# Side-chain replacements in a minibinder against an archaeal DUF504 domain-containing protein

Target, the DUF504 domain-containing protein: MAELKGKSVRSVINRVLWDHSMSPEDFKAVYADRFEGSCKEFSLADVERIEGSFIILKSGTLIPLHRIRKIYDAKTGETMISR

Starting binder: MSEAERAFRRYVREALREAEEIKREWREKIRREPRSEEDRRRLLRRYRRSVIEGFEDFEAAARLALRVGSEDLFRRVVEMGRQAIRKARKLLEQ

The two are predicted to dock like this:
């Protein structure tokens, strides 16, 4: 696994999406759901693209980058981002 | 400017007007309902996190959509605005 210390949420997601050695379906992102008081999760395979400061999911949902709390590799358990 | 952009700008104006009404109702709720300072602080946090931040995210998304000029983004941001308003009103009932 490539070392991603000190990397932003944007750079981690872009690396996973565009690095041919990585499989986006192995990575999960966690964000806080403001209205339910719980966290929601999505696979990086569900990301269509990043536009400005927003993650655009294939479903059509926009998630601000600053709402992401964690990104991890679900196969290895390695945490890439935690806040 | 295109018809799609004109319609989107109209929606944003209307949504921001409604957001201001909702904020006023929330401030009244925060003044009226708490039985203690702790209760007031809890409501203020909920207001900031669930209402104010939601409208700020919508505004930022709207600026992005206008910068890009994509009908796809217009549609997604309209839905985002509708969600922000619906949830902010739902939380008023609690």
């Amino acid at each position: 696994m490539a070392e991603l210390k000190g990397k932003s949420v944007r750079s981690v997601i872009n690396r996973v999406l565009w690095d041919h050695s990585m499989s986006p379906e192995d990575f999960k992102a966690v964000y806080a759901d403001r209205f339910e008081g719980s966290c929601k999760e999505f696979s990086l395979a569900d990301v269509e693209r990043i536009e400005g400061s927003f993650i655009i999911l294939k479903s059509g949902t926009l998630i601000p980058l600053h709402r992401i709390r964690k990104i991890y590799d679900a196969k290895t358990g390695e945490t890439m981002i935690s806040r | 400017m295109s018809e799609a952009e004109r319609a989107f700008r109209r929606y944003v104006r209307e949504a921001l007007r409604e957001a201001e009404e909702i904020k006023r109702e929330w401030r009244e709720k925060i003044r009226r309902e708490p039985r203690s300072e702790e209760d007031r602080r809890r409501l203020l946090r909920r207001y900031r996190r669930s209402v104010i931040e939601g409208f700020e995210d919508f505004e930022a998304a709207a600026r992005l959509a206008l910068r890009v000029g994509s009908e796809d983004l217009f549609r997604r941001v309209v839905e985002m605005g509708r969600q922000a308003i619906r949830k902010a009103r739902k939380l008023l009932e609690q």

All structures and effects here come from computed models and their interface scores, not from experiments.

## The target's R34–E36 loop and F54 strand

Q: What does S50Y+K87F do to the starting binder?

A: Predicted affinity decreases. On helix 2, S50 hydrogen-bonds to the backbone of target R34, whereas Y50 rests against target R34 and E36. On helix 3, F87 keeps the contact with target F35 and adds R34. Binder D57 loses its salt bridge to R34, so the rings may cost more in polar bonds than they return in packing.

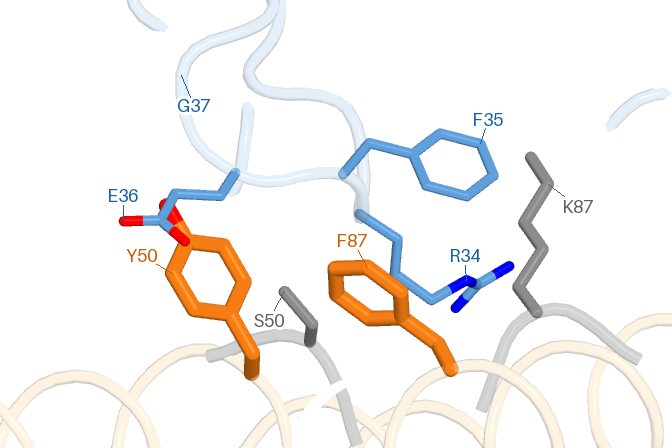
S50Y+K87F beside target R34, F35, E36 and G37, with old side chains gray, new ones orange and target residues blue. Only one of the repeated predictions is pictured each time, with dashes for its possible hydrogen bonds; the discussion ignores those that don't recur across predictions.

Q: How does L64G+L91R fare?

A: It is computed to be strongly unfavorable, and no reliable pose emerges. L64 on helix 2 originally covers target E51 and F54, and L91 on helix 3 meets target F35. Stripping one leucine and charging the other probably weakens both hydrophobic patches.

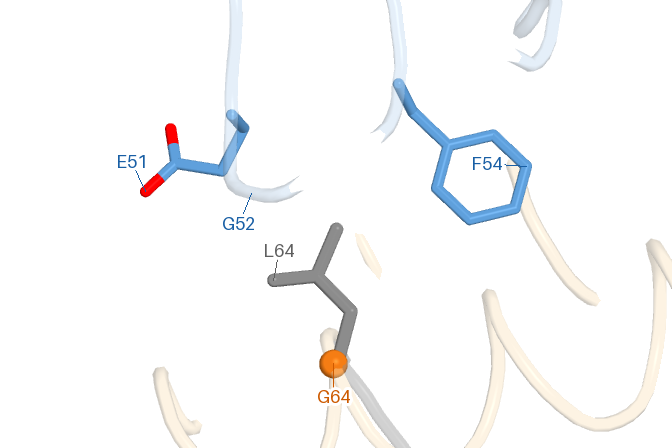
L64G, laid onto the earlier pose, near target E51, G52 and F54.

Q: And G54A+A60V+V77I?

A: This variant is far inferior by the score, with no dependable placement on the target. Binder A60 originally sits against target F54, while binder G54 and V77 only graze target R34 and L62, respectively. All three residues grow, so crowding is plausible.

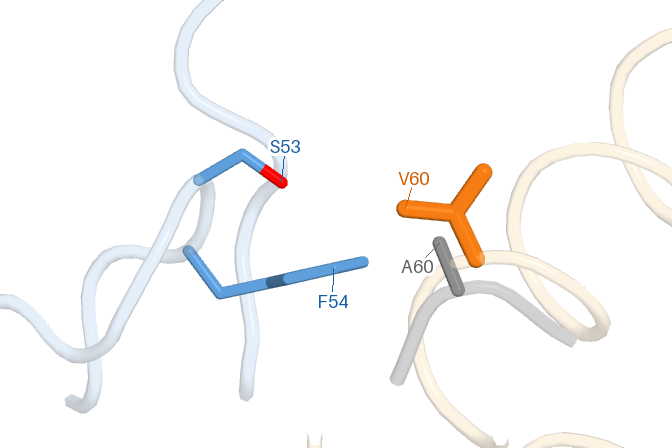
A60V next to target S53 and F54.

## Helix 3 and its neighbors on helix 2

Q: What follows from K90E?

A: The binder is predicted to bind more tightly, and this becomes the current lead. Neither residue at this helix 3 position holds a steady target contact, so the contacts leave the gain unexplained.

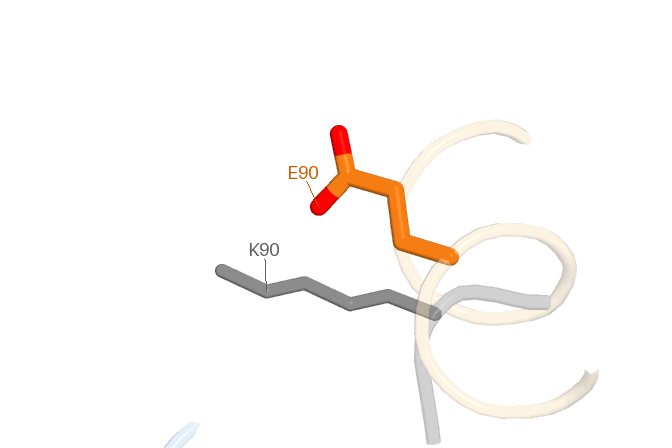
K90E, with no target residue close enough to draw.

Q: What happens when E79R+A84I is added?

A: Predicted affinity increases, and both helix 3 replacements join K90E in the current lead. E79 has no stable partner, but the longer R79 hydrogen-bonds to the backbone of target G60. A84 merely brushes target F35, whereas I84 lies against target R34, whose long side chain offers nonpolar surface. Binder D57 also picks up a hydrogen bond to target H66. Either replacement could be responsible.

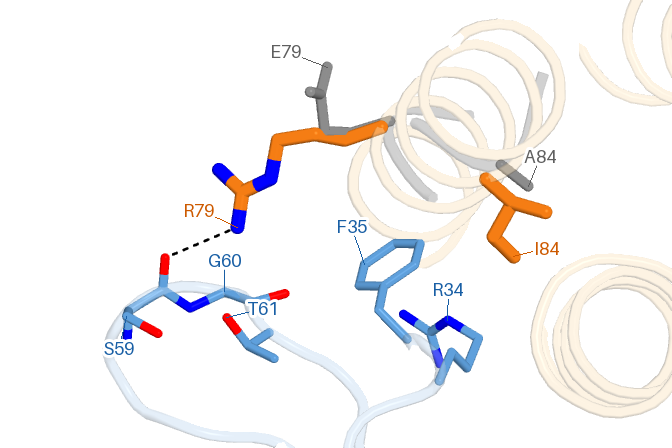
E79R+A84I with target R34, F35, S59, G60 and T61.

Q: What is the effect of R46L+G54A+E56D on helix 2?

A: Predicted affinity is essentially unchanged, so the current lead stays. L46 gives up a salt bridge to target E36, A54 only skims the target's loop, and position 56 stays out of contact. Binder R76 also comes near the like-charged target R49. The lost bridge seems dispensable, and G54A alone is unlikely to explain the earlier loss of pose.

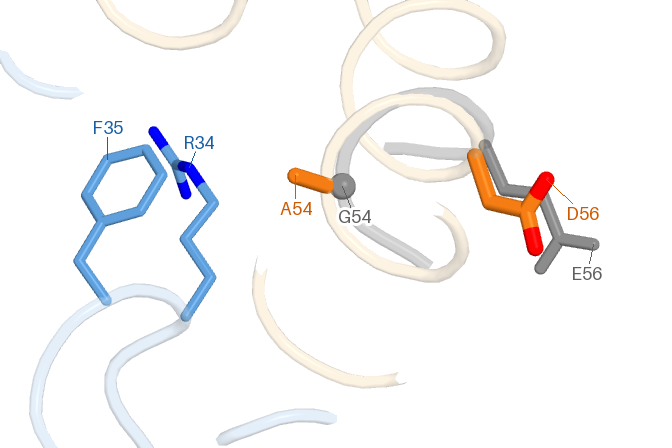
G54A+E56D near target R34 and F35.

Q: Where does S50A+R76V+K87R leave the binder?

A: Predicted affinity is much lower. A50 lacks the hydroxyl that bonds to the backbone of target R34. On helix 3, V76 still touches target G60 and L62 but loses the arginine's salt bridge to E48, backbone bond to L57 and contact with I56. R87 stays against target F35. This step cannot tell which change matters.

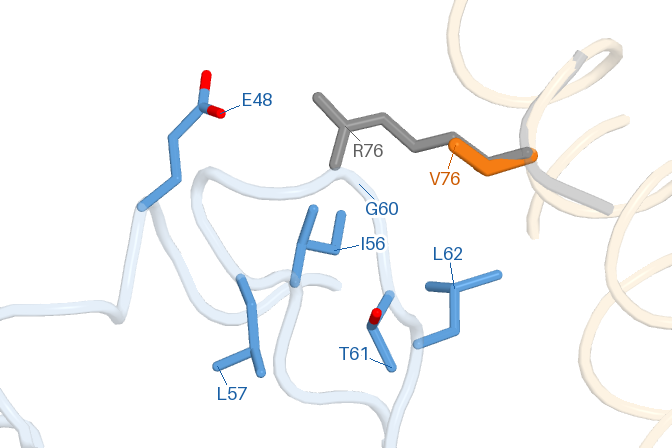
R76V among target E48, I56, L57, G60, T61 and L62.

Q: What about E93R?

A: The score is about level, and the replacement is not kept. This position at the end of helix 3 has no lasting target contact with either charge.

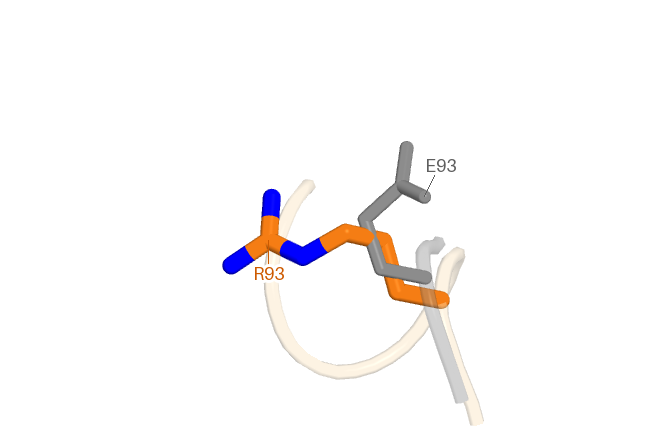
E93R, with no target residue near enough to show.

Q: How does R45H+R46N+S50F compare with the current lead?

A: It is predicted to bind far more weakly. Position 45 stays off the interface, and N46 drops the bridge to target E36. F50 trades its backbone hydrogen bond for contact with target R34, F35 and E36, while binder Q83 and K87 make new contacts with F35. Since losing the R46 bridge is tolerated earlier, S50F is the likelier cause.

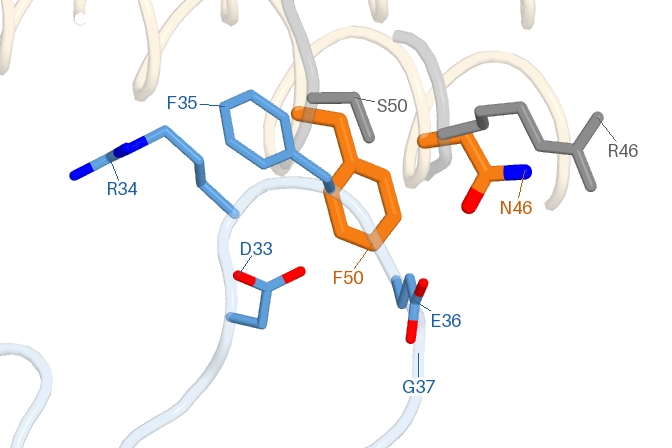
S50F+R46N beside target D33, R34, F35, E36 and G37.

Q: What does R76A do by itself?

A: Predicted affinity hardly moves, and the current lead is retained. Of the arginine's target partners, alanine keeps only L62. Binder L73 now settles against target I56 and binder M80 against L62, which may compensate. The lost R76 bonds are therefore a poor explanation for the large drop with S50A+R76V+K87R.

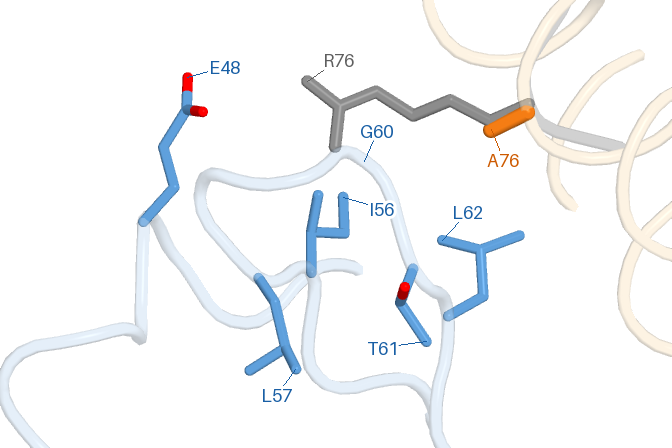
R76A among target E48, I56, L57, G60, T61 and L62.

Q: How does S50F+I84K+K87A turn out?

A: It is inferior by the score. F50 spreads over target D33 through E36 without serine's hydrogen bond. K84 loses contact with target R34, perhaps through charge repulsion, and A87 no longer holds target F35, although binder L91 now does. Binder D57 loses its bonds to target R34 and H66, echoing the disturbance seen with Y50.

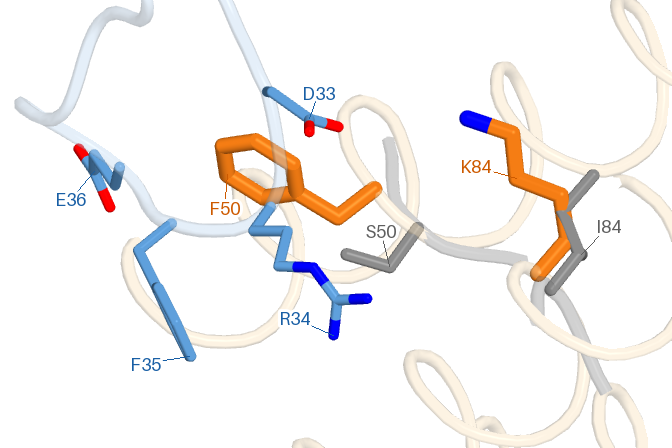
S50F+I84K beside target D33, R34, F35 and E36.

Q: What comes of A62V+V78M?

A: The change is computed to be roughly neutral and is left behind. These positions, on helices 2 and 3, form no steady target contacts before or after.

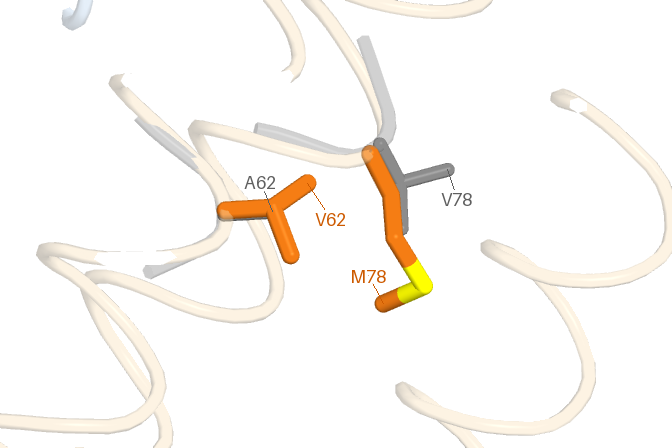
A62V+V78M, with no target residue within drawing range.

## The target's strands, from R49 to L62

Q: What does M80F bring?

A: Predicted affinity is lower. M80 on helix 3 lightly touches target R34 and F54, while F80 presses against both and against L62. More contact does not help here, possibly because a rigid ring fits less well than flexible methionine.

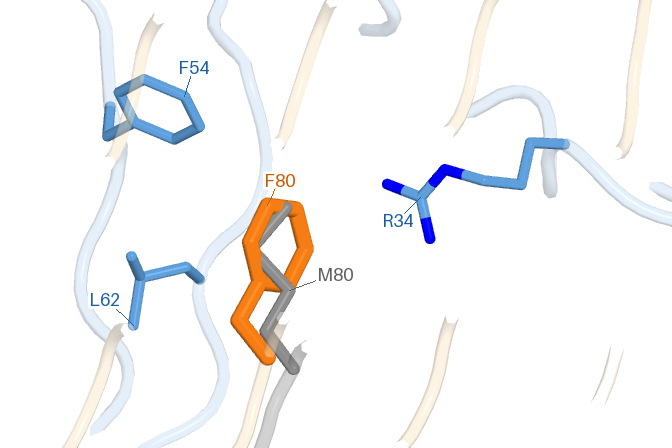
M80F among target R34, F54 and L62.

Q: What is the result of A61D+L73M+R76W?

A: Predicted affinity decreases sharply, and the binder adopts a different pose. D61 leaves target F54 for a salt bridge with target R10. M73 and W76 abandon the strands for target W18, with W76 also meeting N14. A charge against F54 and a bulky ring near L62 may both disfavor the original site.

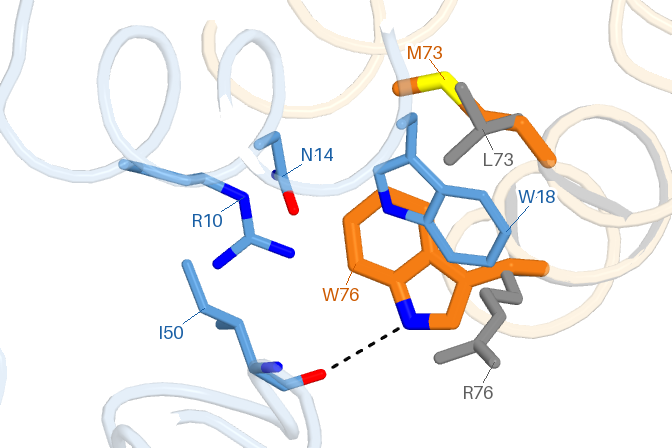
R76W+L73M, with the old binder laid onto the new pose, near target R10, N14, W18 and I50.

Q: And L73F alone?

A: It is computed to be unfavorable. L73 on helix 3 grazes target R49, E51 and I56, whereas F73 lies firmly against I56 and L62. The added contacts do not explain the loss, though the ring may be too bulky.

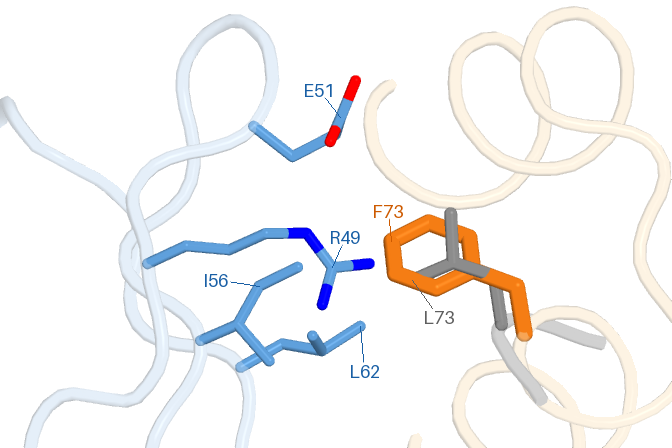
L73F near target R49, E51, I56 and L62.

Q: How do S50I+M80F work together?

A: The variant is predicted to bind more weakly. I50 exchanges the hydrogen bond to target R34 for contact with F35, and F80 meets target R34 and L62. Binder R76 loses touch with target G60, and binder I84 with R34. M80F is already unfavorable alone, so the share of S50I is uncertain.

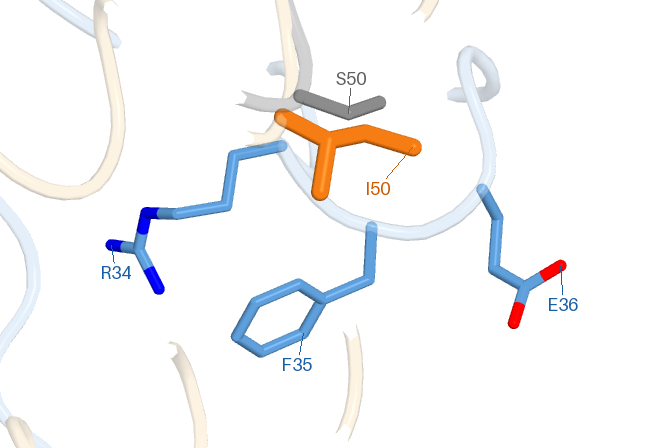
S50I beside target R34, F35 and E36.

Q: What does R45K+A60Y change?

A: Predicted affinity is far lower. Position 45 remains without a partner, and Y60 meets target F54 just as alanine does. Both enlargements of A60 occur in steps with large losses, suggesting little room there, although neither is tested alone.

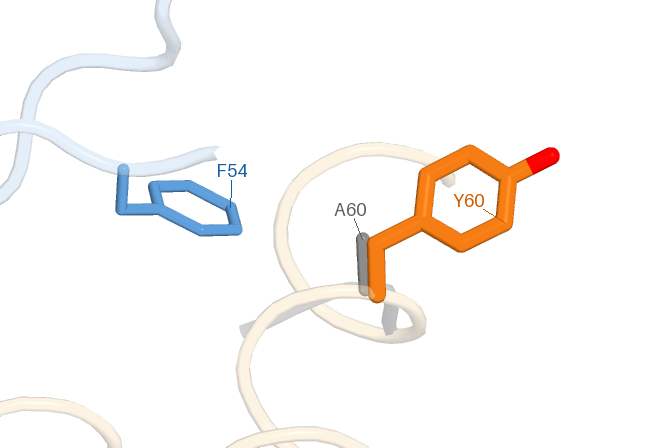
A60Y against target F54.

## Both edges of the interface, at target R49 and F35

Q: What happens with R76A+Q83E+A88L?

A: This variant is superior by the score and becomes the current lead. A76 again keeps only target L62, and binder D72 gains a salt bridge to target R49. Further along helix 3, two previously unengaged positions reach target F35: E83 faintly and L88 firmly, joined by binder L91. As R76A alone is neutral, the gain probably needs at least one of the others, plausibly leucine covering the aromatic ring.

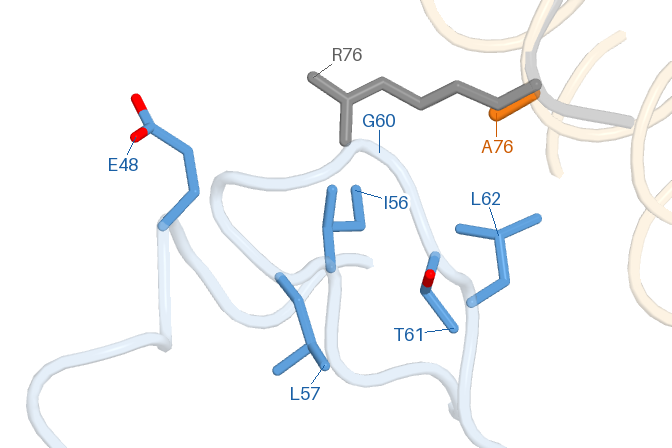
R76A with target E48, I56, L57, G60, T61 and L62.

Q: How does G54T+D72E+M80F perform?

A: Predicted affinity decreases. T54 leans on target R34 and F35, E72 preserves the bridge to target R49, and F80 has no steady target contact. Binder E53 and D57 both lose their salt bridges to target R67, and binder I84 leaves R34. The added bulk may push the helices out of place.

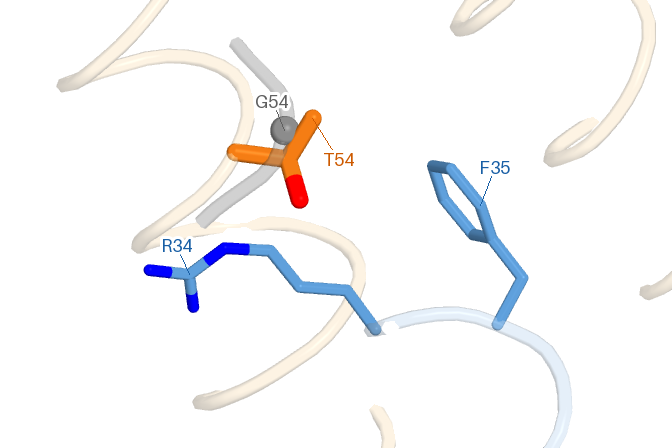
G54T beside target R34 and F35.

## The whole interface

The best design carries R76A+E79R+Q83E+A84I+A88L+K90E, and its predicted affinity is much higher than the starting binder's, with a confidently modelled interface.

Final binder: MSEAERAFRRYVREALREAEEIKREWREKIRREPRSEEDRRRLLRRYRRSVIEGFEDFEAAARLALRVGSEDLFRAVVRMGREIIRKLRELLEQ

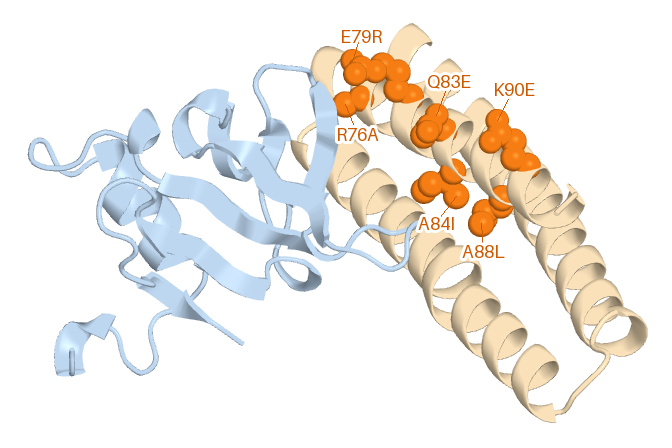
The final complex, with the target pale blue, the binder pale orange and side chains that differ from the start as orange spheres.

The predictions favor aliphatic cover for the target's two phenylalanines. Binder I84, L88, L91 and the stem of K87 surround target F35, with K87 also pairing with target E36. Small A60 and A61, together with L64, lie against target F54. Nearby, binder V68 meets target E51, L73 meets I56 and A76 meets L62.

The target's arginines suit acidic partners. Binder D57 bridges target R34 and R67 and hydrogen-bonds to H66, while binder E53 pairs with R67 and D72 with R49. Binder R79 reaches the target backbone, now at S59. Position 50 appears to need a small hydrogen-bonding side chain for the backbone of target R34: every variant lacking S50 scores lower, though each also carries other replacements.

The models disfavor phenylalanine at binder positions 73 and 80. Less certainly, they argue against enlarging A60, charging A61 or removing the leucines at 64 and 91. Against this target, extra contact from a bulky ring appears less valuable than a close fit that preserves the polar bonds.